# Mutational analysis of a nanobody designed against a cyanobacterial thioredoxin

The target was a thioredoxin from unclassified Cyanobacteriota.

Target sequence: MSQVIHVDESNFPSVVVESDIPVVLDFYAPWCGPCRRLAPELDKLAVEFAGSVKIVKVNVDENSKLADAYQVRGLPTILFMKDGEVVDQHAGLLSLAQLRSYVLRLQ

Starting nanobody, numbered sequentially: DVQLVESGGGVVQPGGSLRLSCVASGYTLNLNEWGWYRQAPGKEREKVAHILAGLYERYADSAKGRFTISRDESKNTVYLQMNSLRPEDTAAYYCRARTGGGIIFYWGQGTLVTVSS

A model of the two together, with the target as the first chain:
Amino acid sequence: MSQVIHVDESNFPSVVVESDIPVVLDFYAPWCGPCRRLAPELDKLAVEFAGSVKIVKVNVDENSKLADAYQVRGLPTILFMKDGEVVDQHAGLLSLAQLRSYVLRLQ
Amino acid sequence: DVQLVESGGGVVQPGGSLRLSCVASGYTLNLNEWGWYRQAPGKEREKVAHILAGLYERYADSAKGRFTISRDESKNTVYLQMNSLRPEDTAAYYCRARTGGGIIFYWGQGTLVTVSS
């Protein structure tokens, strides 16, 4: 069961910026092969850290303003956020073990 | 290298207004995330206002309704308009900037605001 949240410009402030818990923010596109490989790992991460972290995805084809504001240059780009601010980032695919490591540092 | 210089601080009576400015120079391309922070003597630095250009503005509860953050993109300048000032707003005010998505913060040296009757 996926707990991954999809956002657009209209709900981004309430879901991400105003979040009371850390956020893992994935910028992706449907045509991006590595993004499709990342998706099931994010689903697992969302289940594993339910209540402790939000896993959020933004489709860059539909949300170019968000991608531009965060200077997204390649896909996937994963932002690790606390209190509405980016504290770490990674461009490219990550394994579940690597994702866990980033999330634990958010705690 | 990016440098931030704050200005506009001073002494003002309660109920007064001040407008702080923060000018960025150097490699300022893509600076689009800005914040104002303050630190009163003996207290921890606290966020007052935050803007990510084109997306959102947020304010600390103590600033809501009284302070407004704004940006002049053409001048690489961010402002903090402070109205209805109170003695508890007395602090050094610092500007902070970065590129959105980046993890490197640039800080100014601060400008002093004193609100006294």
């Amino acid at each position: 069961m996926s707990q991954v949240i999809h956002v657009d410009e209209s709900n981004f402030p309430s879901v991400v910026v105003e979040s009371d818990i850390p956020v893992v923010l994935d910028f992706y596109a449907p045509w991006c092969g590595p993004c499709r490989r990342l998706a099931p790992e994010l689903d697992k991460l969302a289940v594993e850290f339910a209540g402790s972290v939000k896993i959020v995805k933004v489709n860059v084809d539909e949300n170019s303003k968000l991608a531009d504001a965060y200077q997204v240059r390649g896909l996937p780009t994963i932002l690790f956020m606390k209190d509405g601010e980016v504290v770490d980032q990674h461009a490219g695919l990550l394994s579940l073990a690597q994702l866990r490591s980033y999330v634990l540092r958010l705690q | 290298d990016v440098q931030l210089v704050e200005s506009g601080g001073g002494v003002v009576q309660p109920g007064g207004s001040l407008r702080l400015s923060c000018v960025a120079s150097g490699y300022t391309l893509n600076l689009n995330e800005w914040g104002w922070y303050r630190q009163a003597p003996g207290k921890e630095r606290e966020k007052v206002a935050h803007i990510l250009a084109g997306l959102y503005e947020r304010y600390a509860d103590s600033a809501k309704g009284r302070f407004t953050i704004s940006r002049d993109e053409s001048k690489n300048t961010v402002y903090l308009q402070m109205n209805s000032l109170r003695p508890e707003d007395t602090a050094a005010y610092y500007c902070r900037a970065r590129t959105g998505g980046g993890i490197i913060f640039y800080w100014g040296q601060g400008t002093l605001v004193t609100v006294s009757s």

All structures and outcomes were computed, so each verdict reflects a predicted interface rather than a binding assay.

## 1. E33T and G100A

The first mutant, E33T with G100A, scored above the starting design and became the parent. In the binder's CDR3, Gly100 had only grazed the target, whereas the methyl group of Ala100 packed against target Tyr70. In CDR1, Thr33 made no stable contact, but replacing Glu33 may have relieved repulsion from target Glu85. Binder Ala53 also took over from Leu52 against Tyr70, and binder Tyr56 gained packing on target Phe12 and Pro13. Neither mutation could be credited alone.

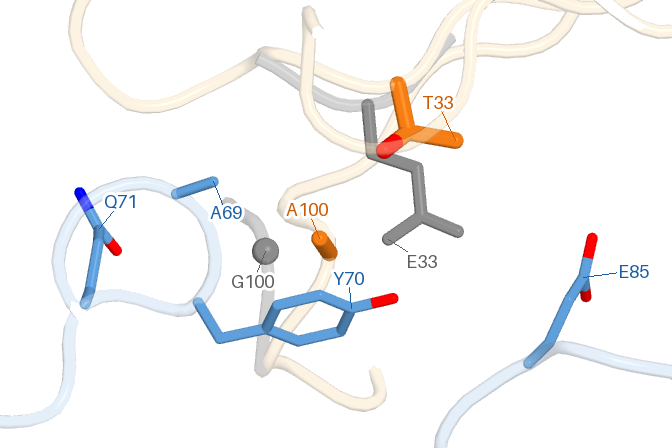
G100A and E33T near target Ala69, Tyr70, Gln71 and Glu85, with old side chains gray, new ones orange and target residues blue. Here and below, any dashes link polar atoms that lie close in one sampled model; the text follows the consensus of the predictions, so the two can differ.

## 2. N32G and Y56R

Combining N32G with Y56R was expected to reduce affinity sharply, and no reliable complex was obtained. In the parent, Asn32 of CDR1 hydrogen-bonded to the backbone of target Ala69. Tyr56 of CDR2 bonded to the backbone of target Glu9 and lay against Phe12, Pro13 and Leu66. Glycine lacks the amide, and arginine suits such a nonpolar patch poorly, so either change could have been responsible.

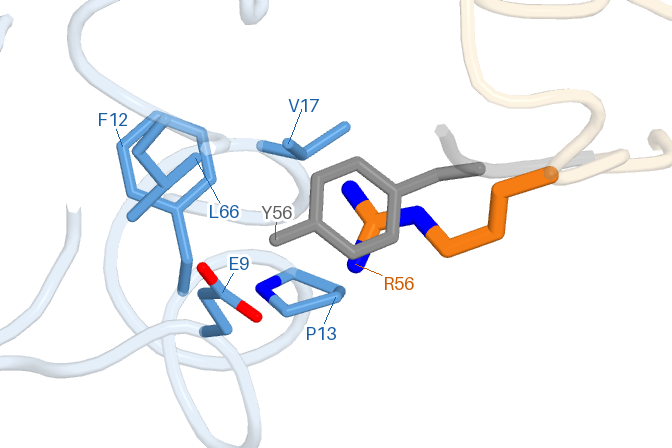
Y56R, overlaid on the parent pose, with target Glu9, Phe12, Pro13, Val17 and Leu66.

## 3. W34I

The CDR1 mutation W34I was predicted to be strongly deleterious, leaving the binding mode uncertain. Contacts did not explain this, since Trp34 had no persistent partner on the target. Its large ring may instead have supported the binding loops from within the nanobody.

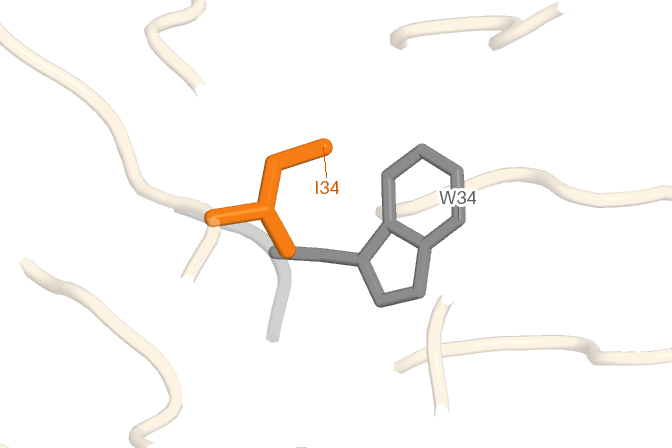
W34I, with no target residue near enough to be drawn.

## 4. T99I and A100Q

The CDR3 mutant carrying T99I and A100Q was far inferior by the score and could not be placed with confidence. Thr99 had merely brushed target Gln71, while Ala100 packed on Tyr70. A longer, polar glutamine may not have fitted there, although the isoleucine could also have disturbed the loop.

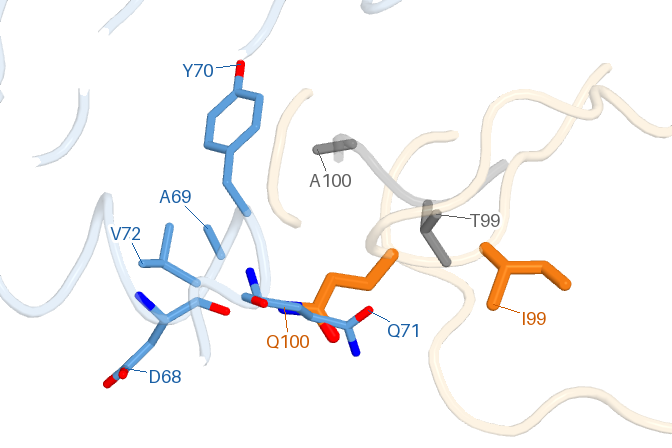
A100Q and T99I, overlaid on the parent pose, with target Ala69, Tyr70 and Gln71.

## 5. L55D

With L55D alone, the nanobody was predicted to bind much more weakly, and no credible pose emerged. Leu55 of CDR2 had rested on Leu66 and Ala69 of a target helix. Aspartate presumably sacrificed this hydrophobic contact and placed a charge where it was costly to desolvate.

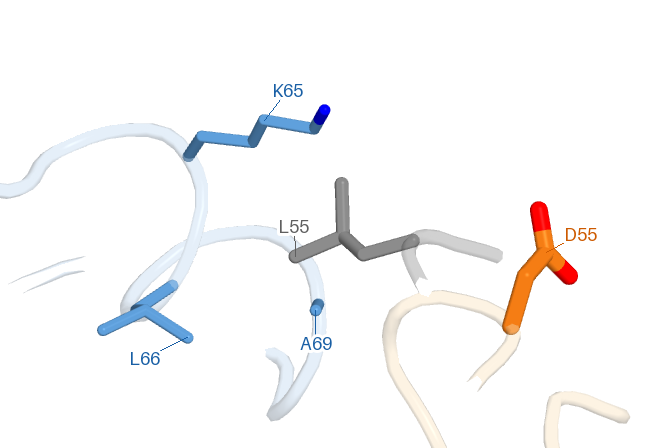
L55D beside target Lys65, Leu66 and Ala69.

## 6. L55M and G102L

Together, L55M and G102L were predicted to be neutral, and the parent was kept. Met55 retained packing on target Leu66 and exchanged Ala69 for Glu9 and Lys65, suggesting that a flexible hydrophobic chain could stand in for leucine. In CDR3, Leu102 remained peripheral like the glycine, only skimming target Gln89. Binder Asn30 lost its packing on target Gln71.

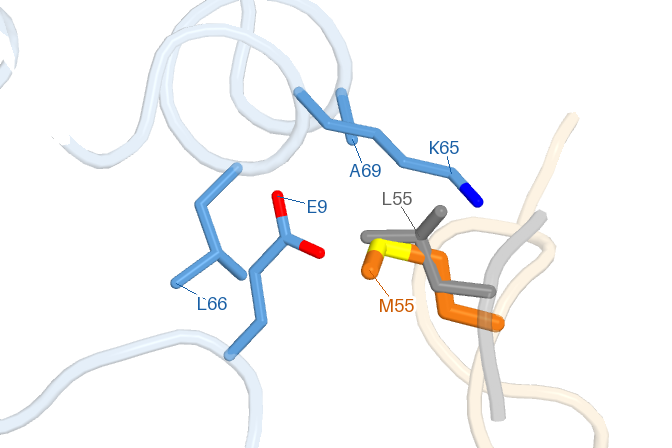
L55M among target Glu9, Lys65, Leu66 and Ala69.

## 7. L55H, R58K and A100Y

The triple mutant L55H, R58K and A100Y scored far below the parent and gave no dependable pose. It altered three binder contacts at once: Leu55 on target Leu66 and Ala69, the salt bridge from Arg58 in CDR2 to target Glu18, and Ala100 on target Tyr70. A more polar histidine or a bulky tyrosine could have been at fault, but the effects were inseparable.

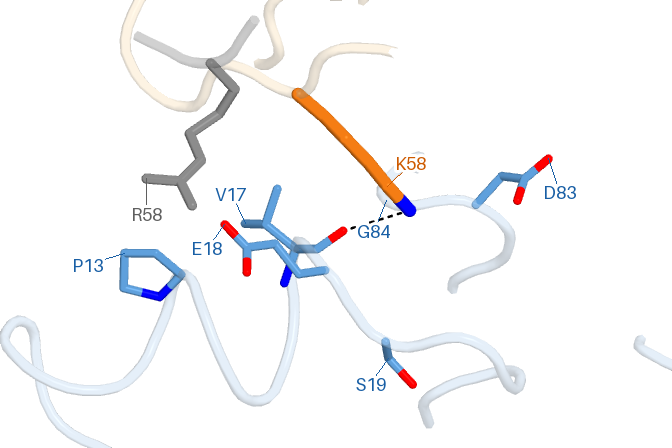
R58K with target Pro13, Val17, Glu18 and Asp83.

## 8. L55V and R58K

Pairing L55V with R58K was expected to reduce affinity greatly, and the complex was again poorly defined. Valine is hydrophobic but short, and may not have reached target Leu66 and Ala69. Lysine preserved the charge of Arg58, though not necessarily its bridge to target Glu18.

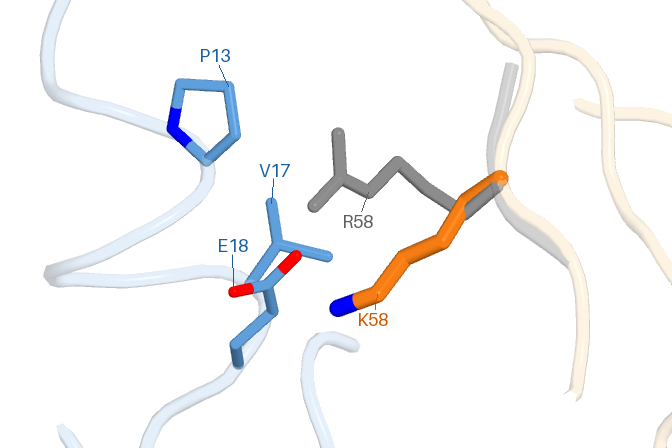
R58K, overlaid on the parent pose, with target Pro13, Val17 and Glu18.

## 9. A53I

A large predicted loss of affinity followed the single CDR2 mutation A53I, with no convincing placement on the target. Ala53 had packed against target Tyr70. The space there was probably too tight for a β-branched side chain.

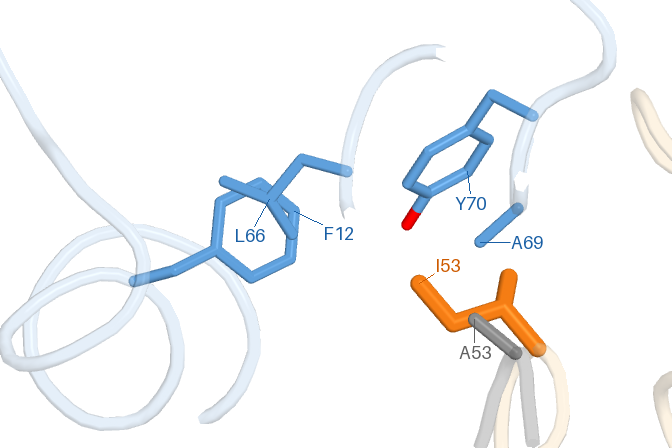
A53I facing target Phe12, Leu66, Ala69 and Tyr70.

## 10. N30G, N32P and I103L

The combination of N30G, N32P and I103L proved far inferior by the score, and its orientation was unresolved. The CDR1 mutations removed the amides of Asn30 and Asn32, which had hydrogen-bonded to target Gln71 and the Ala69 backbone, respectively. Proline may also have distorted that loop. The CDR3 change was conservative, affecting a residue that packed on target Val87.

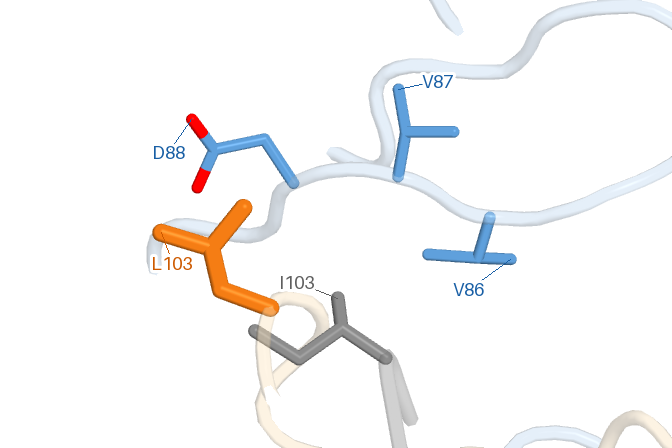
I103L alongside target Val86, Val87 and Asp88.

## 11. Y56M and G101R

The mutant bearing Y56M and G101R was predicted to bind far more weakly and lacked a trustworthy pose. Methionine could reproduce neither the hydrogen bond from Tyr56 to the target Glu9 backbone nor its aromatic packing. Gly101 of CDR3 had lightly touched target Tyr70, Leu79, Val86 and Gln89, a setting that arginine may have overcrowded.

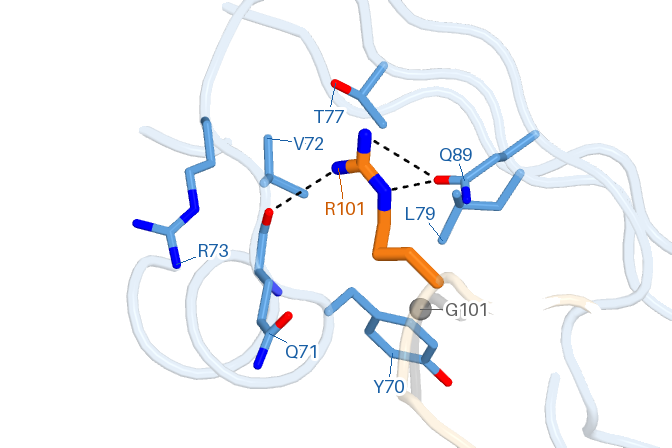
G101R near target Tyr70, Gln71, Leu79 and Gln89.

## 12. I103L

On its own, I103L was expected to enhance affinity, and this mutant became the parent. Whereas Ile103 had packed only on target Val87, Leu103 covered Val86, Val87 and Asp88. Moving the branch farther from the backbone apparently improved the fit along this β-strand. The outcome of mutant 10 therefore probably arose from its CDR1 mutations.

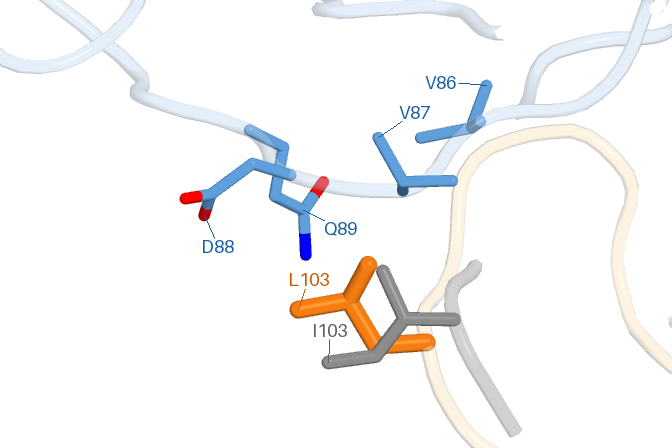
I103L against target Val86, Val87, Asp88 and Gln89.

## 13. A53L

A53L was predicted to be deleterious. Leu53 added packing on target Phe12 and Ala69 to the existing Tyr70 contact, but the pose shifted. Although some hydrogen bonds formed elsewhere, target Glu85 lost its salt bridge with binder Lys47 and its hydrogen bond with binder His50. The extra bulk seemed to be accommodated at the expense of the wider interface.

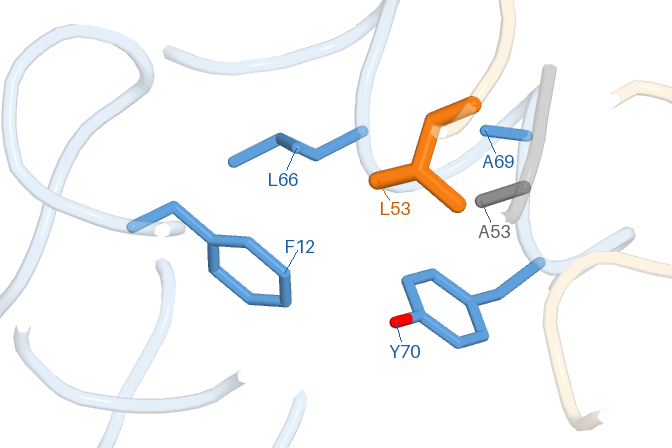
A53L with target Phe12, Leu66, Ala69 and Tyr70.

## 14. N30G, L52V and R58K

Introduced together, N30G, L52V and R58K scored above the parent and were carried forward. Gly30 gave up a hydrogen bond to target Gln71, while Val52 in CDR2 maintained packing on target Val17. Lys58 still packed on Val17 and Glu18, gained a hydrogen bond to the Val17 backbone, and formed a salt bridge with target Asp83 in place of Glu18. Framework Lys47 also paired with Asp83, and binder Tyr56 regained its bond to the target Glu9 backbone.

Two lysines beside one carboxylate offered a plausible explanation, although no mutation was isolated. The tolerance of R58K here pointed to L55V as the likelier liability in mutant 8, just as that of N30G implicated N32P in mutant 10.

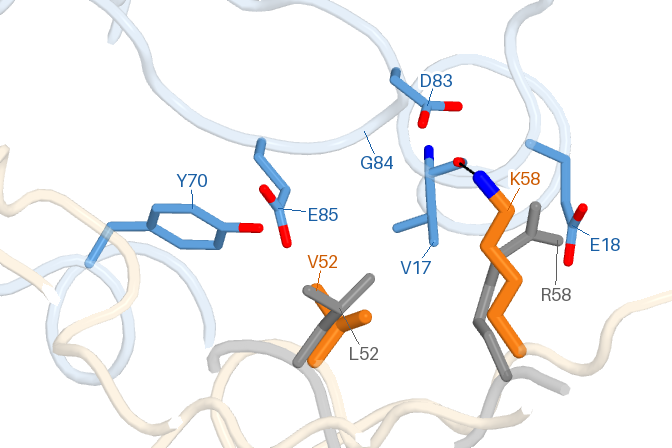
R58K and L52V near target Val17, Glu18, Tyr70 and Asp83.

## 15. A53L and E57T

With A53L and E57T, the design was inferior by the score. Leu53 packed on target Ala69 and Tyr70, but binder Leu55 lost contact with target Lys65 and Ala69, and Tyr56 lost its bond to the Glu9 backbone. New contacts from binder Thr33 and His50 to target Glu85 evidently did not compensate. Since Glu57 in CDR2 had scarcely met target Glu18 and Thr57 had no stable partner, crowding at position 53 was the likelier cause.

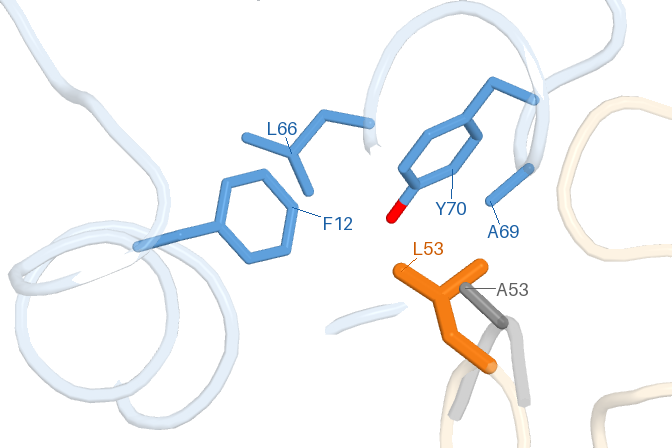
A53L next to target Phe12, Leu66, Ala69 and Tyr70.

## 16. G30D, L55D and G101S

The mutations G30D, L55D and G101S were jointly predicted to weaken binding substantially. Asp30 stayed at the margin near target Gln71 and Ser101 gained packing on target Gln89, but Asp55 lost the contacts that leucine had made with target Lys65 and Ala69. Binder Lys47 and Tyr56 also lost hydrogen bonds to the target backbone. Given mutant 5, L55D was probably the main cause.

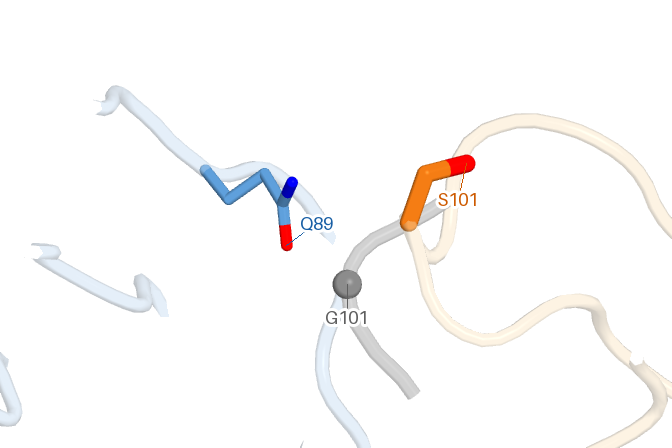
G101S beside target Gln89, with the parent overlaid on the mutant pose.

## Requirements of the target surface

The best design was mutant 14, which carried N30G, E33T, L52V, R58K, G100A and I103L. It scored far above the starting nanobody and had a confidently predicted interface.

Final sequence: DVQLVESGGGVVQPGGSLRLSCVASGYTLGLNTWGWYRQAPGKEREKVAHIVAGLYEKYADSAKGRFTISRDESKNTVYLQMNSLRPEDTAAYYCRARTAGGLIFYWGQGTLVTVSS

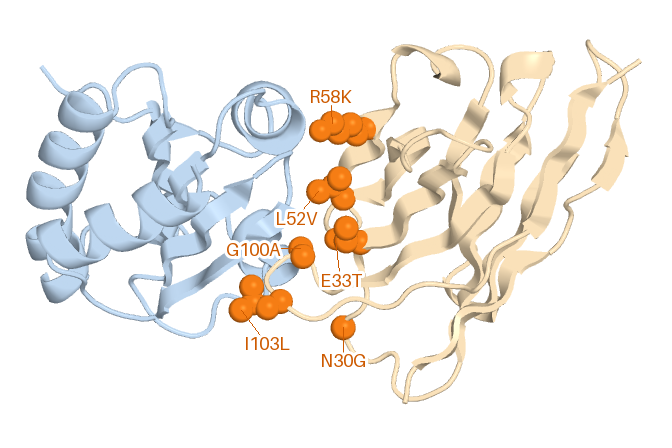
The final complex, with the target pale blue, the binder pale orange and side chains differing from the start as orange spheres.

Against the target's helices, the predictions favored closely fitted nonpolar side chains on the binder: alanines at 53 and 100 on Tyr70, valine at 52 on Val17, leucine or perhaps methionine at 55 near Lys65, and tyrosine at 56 over Phe12, Pro13 and Leu66. Along the target's Val86–Asp88 strand, leucine at 103 was preferred to isoleucine.

The favored design met the target's acidic residues with positive charge, pairing Lys47 and Lys58 with Asp83, and Arg96 and Arg98 with Glu85. Binder Asn32, Lys47, Tyr56, Lys58 and Arg98 also hydrogen-bonded to the target backbone.

The predictions disfavored larger aliphatic residues at binder position 53, aspartate at 55 and isoleucine in place of Trp34. Replacing Asn32 or Tyr56, or enlarging Ala100 or Gly101, also appeared risky, although these changes were tested only in combination.